Our starting design is a nanobody of 126 residues, modelled against a toxin.

The target sequence is: MSEKFYILSEAADQDLEDIFNFTLDKFGFDQAERYLLEIDLVFQNLIVHLELGKRRNEIKENLYSFTKDNHVIFYRVLDNHIRIVRILHGSRDIPNYF

The starting nanobody is: QVQLVESGGALVQPGGSLRLSCAASGFTSSIKNMRWYRQAPGKEREWVAAIILKIGLATYEDSVKGRFTISRDDARNTVYLQMNSLKPEDTAVYYCAAATAFISLIGGPEKLMDHWGQGTQVTVSS

In silico complex, binder last:
Amino acid sequence: MSEKFYILSEAADQDLEDIFNFTLDKFGFDQAERYLLEIDLVFQNLIVHLELGKRRNEIKENLYSFTKDNHVIFYRVLDNHIRIVRILHGSRDIPNYF
Amino acid sequence: QVQLVESGGALVQPGGSLRLSCAASGFTSSIKNMRWYRQAPGKEREWVAAIILKIGLATYEDSVKGRFTISRDDARNTVYLQMNSLKPEDTAVYYCAAATAFISLIGGPEKLMDHWGQGTQVTVSS
């Protein structure tokens, strides 16, 4: 069987680091570590269940979103993987990030 | 170009300990993730441990959790794998790998790793 996977765009990589640093500052290392691992589990579930997210064609073609707590994960679906495009706080003005 | 060199592989008895090193040289500022993989004779190479260098977050394959610890020395561009309570099934060639993109924290296809070392042999036998 082909192995399915996810990759992060450079912007999403920075988003994840920013989320880690914010959570570390507010709640400590154990909470920041746990939250990032929970986000990774979400990415793994999206790989297995590609249809779980909402289709967001009003923003961009082939864009999907999925909400984890206060963050929205935006991703594209490709042949054998997903690409995580952005991970934005729910209060952000979404069009400015695409 | 990035080069990775593993060292520290040896023959040890069951229950013993060993520390592996992975020294990076070249354009090392581009590296975001480092991982350890291992390949036992006749088996496919498997993920063992990973570390996100910038934040120090480490993850482990279930069979080594609690026994192996990945760590880093940023000043020496070196990542370590401390292996305790070694078992015969830990016998393998251990490979260090590096990626310049952030990838899955838990496992993932080795084809996403950009750079590989040549490996160091660990043998656990009485």
């Amino acid at each position: 069987m082909s192995e399915k996977f996810y990759i992060l765009s450079e912007a999403a990589d920075q988003d994840l680091e920013d989320i880690f640093n914010f959570t570390l500052d507010k709640f400590g290392f154990d909470q920041a570590e746990r939250y990032l691992l929970e986000i990774d589990l979400v990415f793994q579930n999206l790989i297995v269940h590609l249809e779980l997210g909402k289709r967001r064609n009003e923003i961009k073609e082939n864009l999907y979103s999925f909400t984890k707590d206060n963050h929205v994960i935006f991703y594209r679906v490709l042949d054998n993987h997903i690409r995580i495009v952005r991970i934005l706080h729910g209060s952000r003005d979404i069009p400015n990030y695409f | 170009q990035v080069q990775l060199v593993e060292s520290g592989g040896a023959l040890v008895q069951p229950g013993g300990s060993l520390r592996l090193s992975c020294a990076a040289s070249g354009f090392t500022s581009s590296i975001k993730n480092m991982r350890w993989y291992r390949q036992a004779p006749g088996k496919e190479r498997e993920w063992v441990a990973a570390i996100i260098l910038k934040i120090g977050l480490a993850t482990y394959e279930d069979s080594v959790k609690g026994r192996f610890t990945i760590s880093r020395d940023d000043a020496r561009n070196t990542v370590y794998l401390q292996m305790n309570s070694l078992k015969p099934e830990d016998t393998a060639v251990y490979y260090c790998a590096a990626a310049t993109a952030f990838i899955s924290l838990i496992g993932g296809p080795e084809k996403l790793m950009d750079h590989w070392g040549q490996g160091t042999q660990v043998t656990v036998s009485s």

We number each chain sequentially, with no antibody scheme. Whenever a mutation helps, hurts or makes no difference here, that is a computed estimate rather than a measurement, and so is every structure.

All three binding loops reach the toxin. In CDR1, K32 forms a salt bridge with target D13. In CDR2, K54 pairs with target E17, I55 rests on target F20, and L57 lies against target E33 and L36, all on helices. CDR3 follows the target strand from F5 to L8 and also meets the helices, at D13 and D40. Every mutation we see is in the nanobody, and each variant is compared with its parent, the best design up to that point.

## Variant 1: K32R, A58T, L105R

We begin with a mutation in each loop. K32R changes the partner of target D13, A58T enlarges a residue that grazes target E33, and L105R replaces a leucine lying against target L36 and D40, its backbone hydrogen-bonded to target Y6.

The variant ranks worse, and we keep the parent. It has no reliable modelled pose, so we can only suspect that arginine is an awkward neighbour for the target's nonpolar L36.

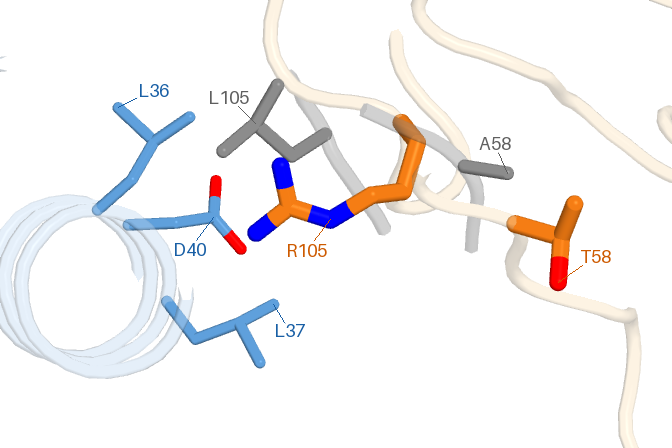
L105R and A58T near target L36, L37 and D40, with old side chains gray, new ones orange and target residues blue. Each close-up shows one of several predicted models, with close polar atoms joined by dashes; the description keeps to bonds found in a majority of the models.

## Variant 2: I103H, P109M, K111L

Now we stay within CDR3. I103H alters a residue that brushes target Y6, P109M replaces a proline resting on target E3 and F5, and K111L removes a lysine that also meets F5.

Together they are predicted to weaken binding, so none is kept. This variant cannot be placed confidently either, which leaves the cause open.

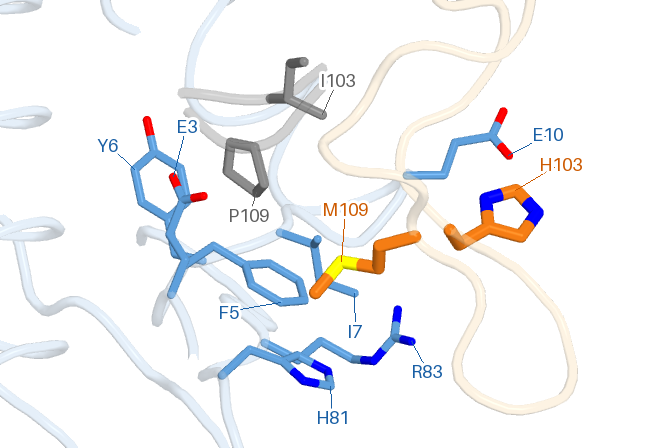
P109M and I103H, overlaid on the parent's pose, near target E3, F5 and Y6.

## Variant 3: F102W, S104N, L105I

F102W enlarges the ring touching target L8 and D13. S104N lengthens a side chain against target Y6, and L105I moves the branch point of the residue beside target L36 and D40.

This variant ranks far better and becomes the parent. W102 reaches target L16 and L36 as well as the old partners, and forms a backbone-to-backbone hydrogen bond with target L8. N104 meets target F5 and Y6 and bonds to the Y6 backbone. I105 leaves target L36 but adds a backbone bond to D40. Elsewhere, the I103 backbone bonds to target Y6, and K32 gains a salt bridge with target E10. The larger ring probably buries more nonpolar surface while hydrogen bonds align the loop with the strand, though we cannot divide the credit.

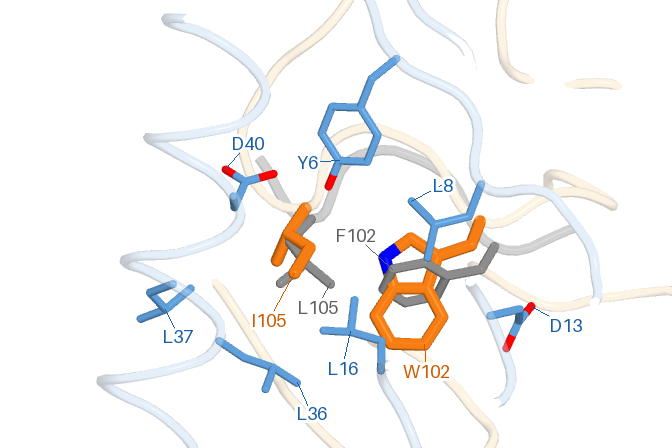
F102W and L105I among target Y6, L8, D13, L16, L36 and D40.

## Variant 4: L57A, L112M

L57A trims the CDR2 leucine lying on target E33 and L36, while L112M puts a more flexible side chain against target F5.

We expect a weaker binder, and the parent stays. A57 only skims target L36, whereas M112 still meets target F5. N104 picks up target Q44, and I105 loses its bond to target Y6. Lost packing against the helix is a plausible cause, although L57A is not tested alone.

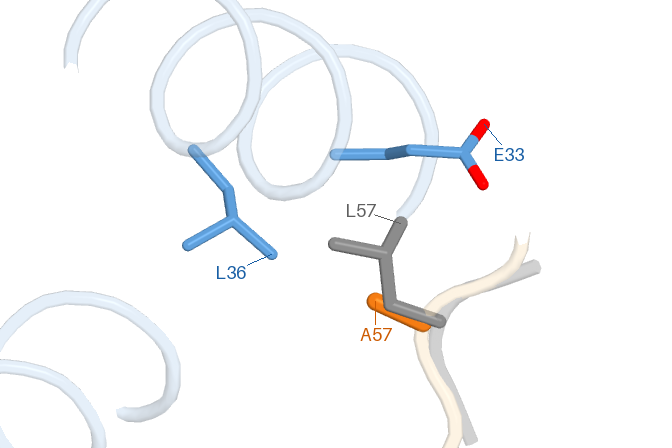
L57A beside target E33 and L36.

## Variant 5: W102R, I103G, N104V

W102R puts a charge where the ring contacts target L8, D13, L16 and L36. I103G and N104V change two residues that hydrogen-bond to target Y6.

The combination is predicted to weaken binding greatly and is dropped. No dependable pose emerges, but chemistry offers several suspects: the aromatic surface is gone, glycine loosens the loop, and valine's side chain cannot hydrogen-bond.

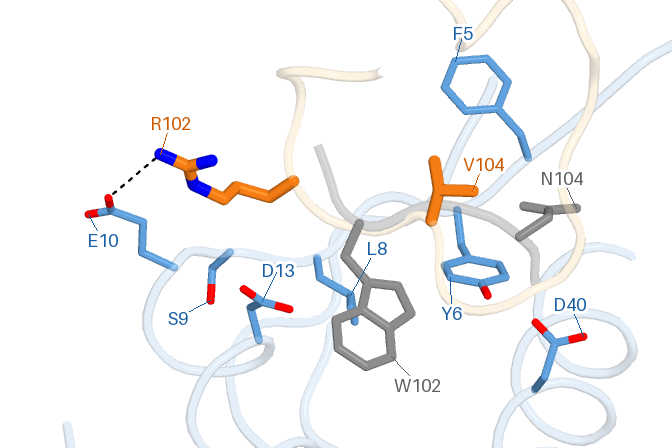
W102R and N104V near target F5, Y6, L8 and D13.

## Variant 6: N33S, A101Q

N33S changes a CDR1 residue with no lasting target contact. A101Q extends a CDR3 residue that only just reaches target I7.

The pair ranks better, and both mutations join the parent. Q101 now sits against target I7, while S33 still has no steady partner. Glutamine's longer chain may cover more of that nonpolar strand residue, though an indirect effect of S33 remains possible. In this new parent, W102 touches target Y6, L8, D13 and L16.

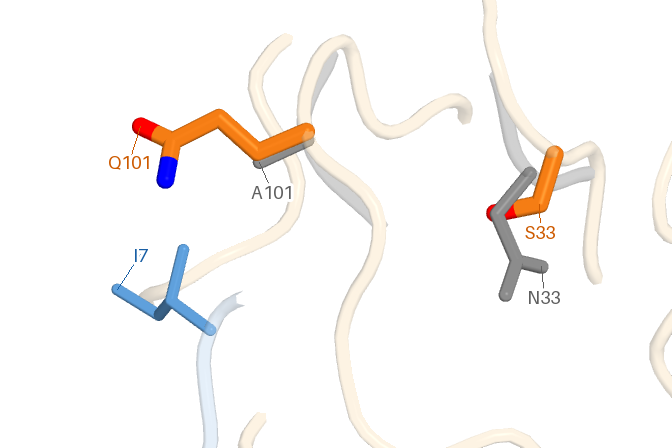
A101Q and N33S, shown with target I7.

## Variant 7: W102F, I105N

W102F returns the ring at that site to phenylalanine. I105N puts a polar side chain on the residue that leans on target D40 and bonds through its backbone to target Y6 and D40.

The result is expected to be a much weaker binder, and we set it aside. Its placement is too uncertain to give contacts, but both mutations remove nonpolar surface, which may be the cost.

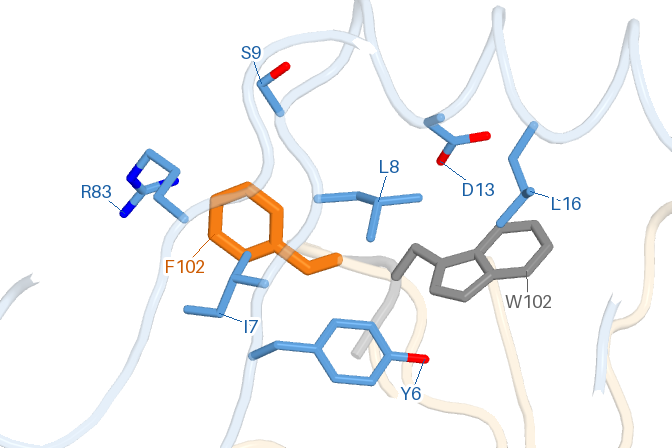
W102F, overlaid on the parent's pose, near target Y6, L8, D13 and L16.

## Variant 8: I55W, G108N

I55W brings a large ring to the CDR2 position on target F20. G108N adds a side chain to a glycine that grazes target E3.

The variant ranks far worse, leaving the parent in place. W55 spreads over target E17, F20 and L36, and I106 gains target L37. Meanwhile W102 loses target D13, P109 loses target F5, and I105 loses its bond to target Y6. Perhaps the added bulk displaces CDR3, or perhaps the loop needs glycine's freedom.

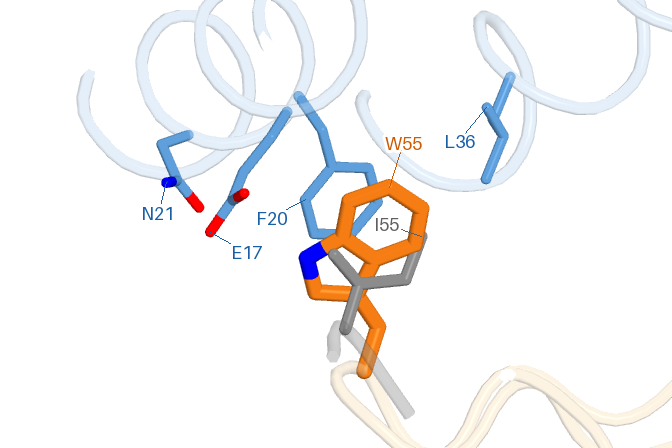
I55W beside target E17, F20 and L36.

## Variant 9: Q101R, I105S

Q101R places a positive charge at the contact with target I7, and I105S shrinks the side chain against target D40.

These mutations are predicted to weaken binding sharply, so neither is retained. We have no trustworthy pose to explain it. Notice, though, that arginine, asparagine and serine at binder position 105 have each appeared in a losing variant, suggesting a preference for a nonpolar residue.

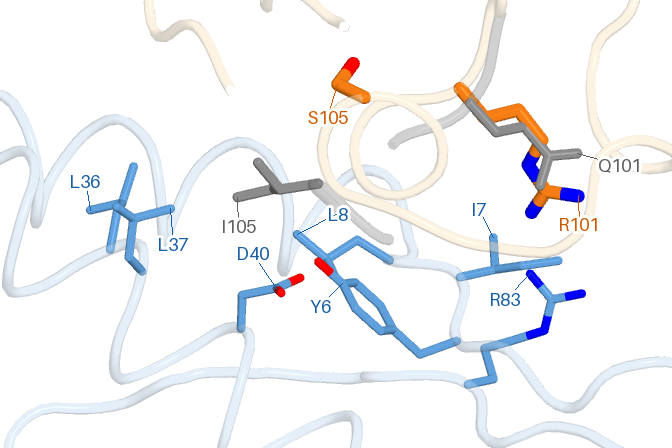
Q101R and I105S, overlaid on the parent's pose, near target Y6, I7, L36 and D40.

## Variant 10: Q101K, I105L

Take the same positions again, with Q101K at the contact with target I7 and I105L restoring leucine beside target D40.

The variant ranks about the same, and we keep the parent. K101 still lies on target I7, and L105 preserves the backbone bonds to target Y6 and D40. Lysine's methylene groups can probably stand in for glutamine's. Leucine also seems to serve as well as isoleucine, hinting that the gain in variant 3 owes more to its other mutations.

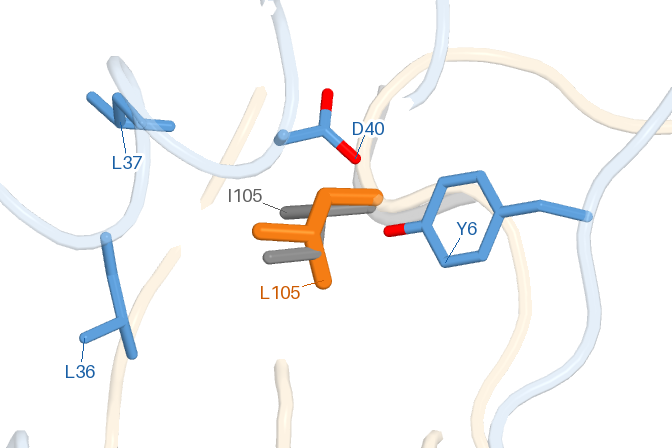
I105L near target Y6, L36, L37 and D40.

## Variant 11: W102L, I105L, I106F

Here I105L, beside target D40, has different company. W102L removes the ring spanning target Y6, L8, D13 and L16, and I106F enlarges a residue in light contact with target L37, D40 and Q44.

We expect a far weaker binder and discard it. L102 keeps only target L8 and D13, L105 shifts from target D40 toward Y6 and L16, and F106 settles on target L37 and D40. I103 loses its bond to target Y6, and K111 leaves target F5. Since L105 is tolerated in variant 10, suspicion falls on the missing tryptophan or the added phenylalanine.

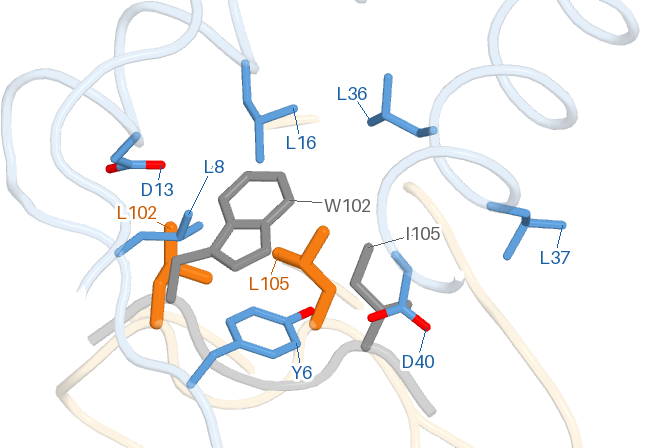
W102L and I105L among target Y6, L8, D13, L16 and D40.

## Variant 12: N104Y, I106K, K111N

N104Y replaces the amide that bonds to the backbone of target Y6. I106K introduces a charge at the fringe of target L37, D40 and Q44, and K111N shortens a side chain on target F5.

This set ranks far worse and is not carried forward. Y104 touches target F5, Y6 and Q44, but now bonds to Y6 through its own backbone. K106 finds no salt bridge with target D40, and N111 abandons target F5. I105 gains target L36, while P109 loses target E3. Losing the amide's bond and uncovering F5 may both contribute.

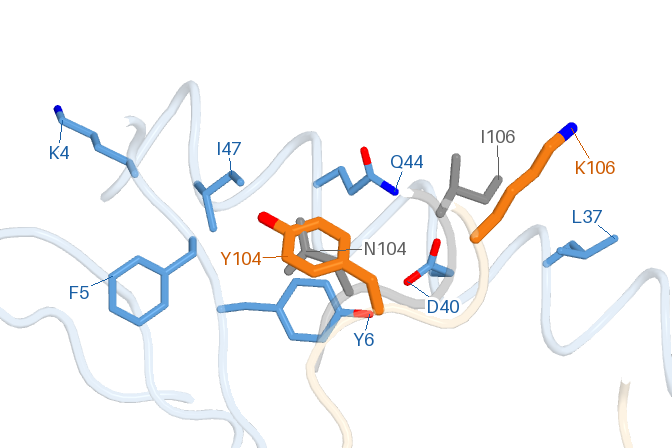
N104Y and I106K near target F5, Y6, D40 and Q44.

## Variant 13: W102R, N104S, I106L

W102R swaps the ring beside target D13 and L16 for arginine. N104S shortens the residue on target F5 and Y6, and I106L reshapes one that skims target L37, D40 and Q44.

The mutations are predicted to weaken binding substantially, so the parent stands. Yet the new contacts look attractive: R102 forms a salt bridge with target D13, S104 bonds to target D40 and Q44, and L106 meets target L37, D40 and L41. However, K32 loses its own bridge to target D13, Q101 leaves target I7, and I103 loses its bond to target Y6. Arginine may simply take over an existing charge pair while the hold on the strand loosens.

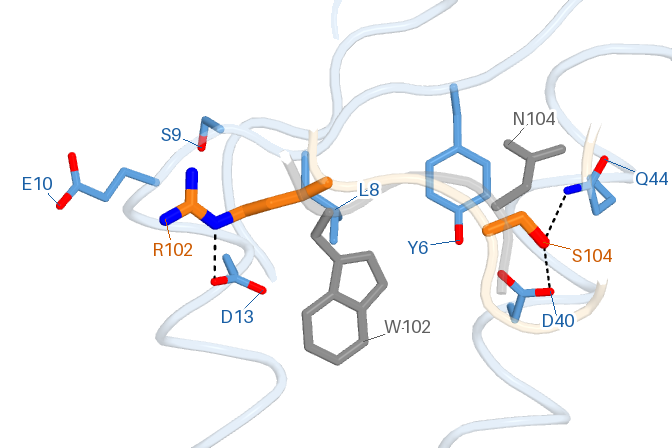
W102R and N104S with target Y6, L8, E10, D13, D40 and Q44.

## Variant 14: W102S, N104S

W102S and N104S put serine in place of both the ring reaching target L8 and L16 and the amide bonded to target Y6.

The variant ranks worse and is dropped. S102 keeps the backbone bond to target L8 and bonds to target D13, but no longer reaches target Y6 or L16. S104 bonds to target Q44, while I103 and I105 both lose their bonds to target Y6. New polar contacts apparently do not repay the lost packing and strand bonds.

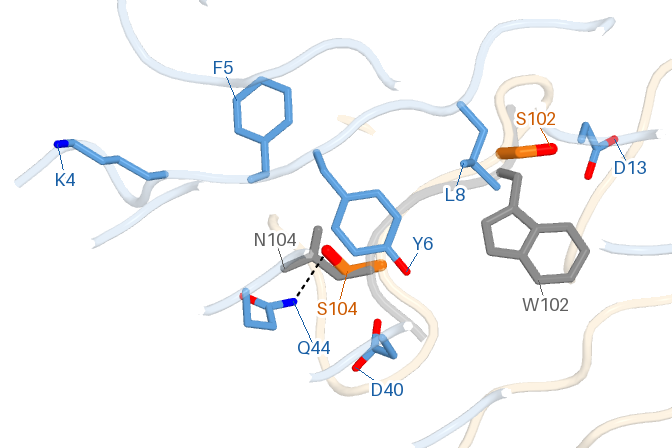
W102S and N104S near target Y6, L8, D13 and Q44.

## Variant 15: I103Y, G108P, L112V

I103Y adds a ring to a residue whose backbone bonds to target Y6. G108P stiffens the loop near target E3, and L112V shortens a side chain on target F5.

Predicted binding is essentially unchanged, and the parent remains. Y103 keeps the backbone bond and lies on target F5 and I7, V112 still meets F5, and P108 has no steady partner. N104 and I106 gain bonds to target Q44, while W102 loses target D13 and I105 its bond to target Y6. The gains and losses seem to cancel.

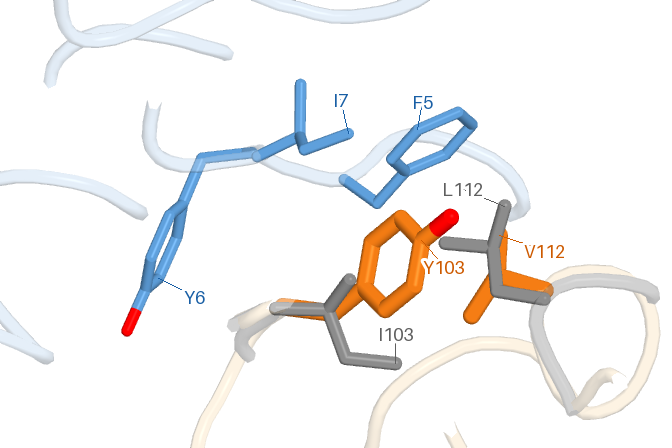
I103Y and L112V beside target F5, Y6 and I7.

## Variant 16: W102K, I103L, K111N

W102K puts lysine among target Y6, L8, D13 and L16. I103L changes the branching of a residue bonded to target Y6, and K111N alters a contact with target F5.

A much weaker binder is expected, and we keep none of it. With no credible pose we cannot trace the cause, although every variant that gives up W102 has fallen behind its parent.

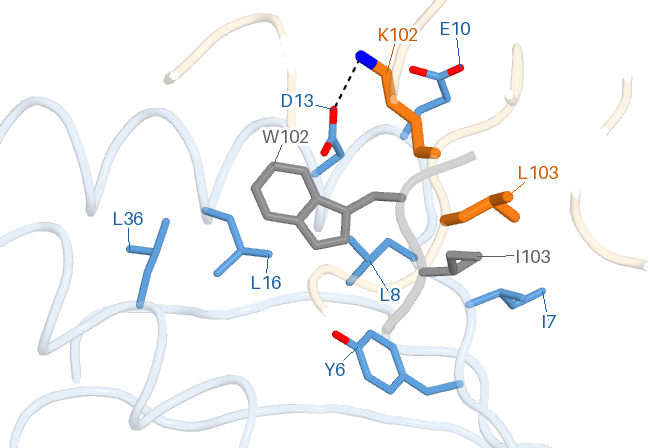
W102K and I103L near target Y6, I7, L8, D13 and L16.

## Variant 17: I103L, L112F

I103L again changes the residue whose backbone bonds to target Y6, now alongside L112F, which replaces the leucine on target F5.

The pair ranks far worse and is rejected. F112 still meets target F5, but L103 loses the hydrogen bond and only brushes target Y6 and I7. Either leucine's shape or the bulkier F112 may nudge the loop off the strand.

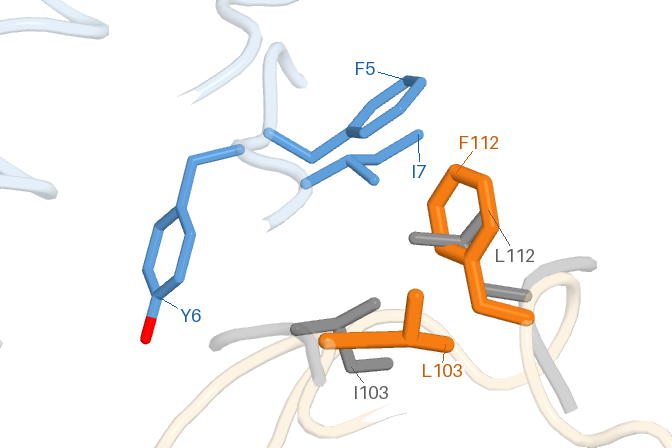
I103L and L112F beside target F5, Y6 and I7.

## What the target wants

The best design overall is variant 6, carrying N33S, A101Q, F102W, S104N and L105I. It ranks far better than the start, and its interface is predicted with moderate confidence.

Its sequence is: QVQLVESGGALVQPGGSLRLSCAASGFTSSIKSMRWYRQAPGKEREWVAAIILKIGLATYEDSVKGRFTISRDDARNTVYLQMNSLKPEDTAVYYCAAATQWINIIGGPEKLMDHWGQGTQVTVSS

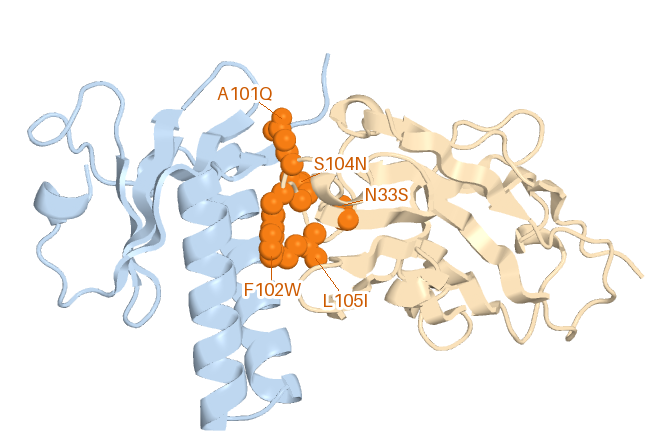
The whole final complex, with the target pale blue, the binder pale orange and side chains that differ from the start as orange spheres.

Because mutations always come in groups here, each preference is an inference. Above all, the predictions favor a CDR3 that hydrogen-bonds along the target strand at Y6 and L8. On the binder, they favor tryptophan at 102, reaching target L16, and asparagine at 104, bonding to the strand's backbone. Position 105 suits isoleucine or leucine, 101 suits glutamine or lysine over target I7, and 103 accepts isoleucine or tyrosine with its backbone bond intact.

Around that core, the favored design keeps K32 and K54 facing the target's acidic E10, D13 and E17, with I55 on target F20 and L57 on target L36. Binder P109, K111 and L112 cover target F5.

The predictions argue against replacing W102, putting polar residues at binder position 105, trimming L57 or K111, and pairing a bulky residue at 55 with the loss of G108. They also discourage adding salt bridges or helix contacts at the expense of the fit along the strand.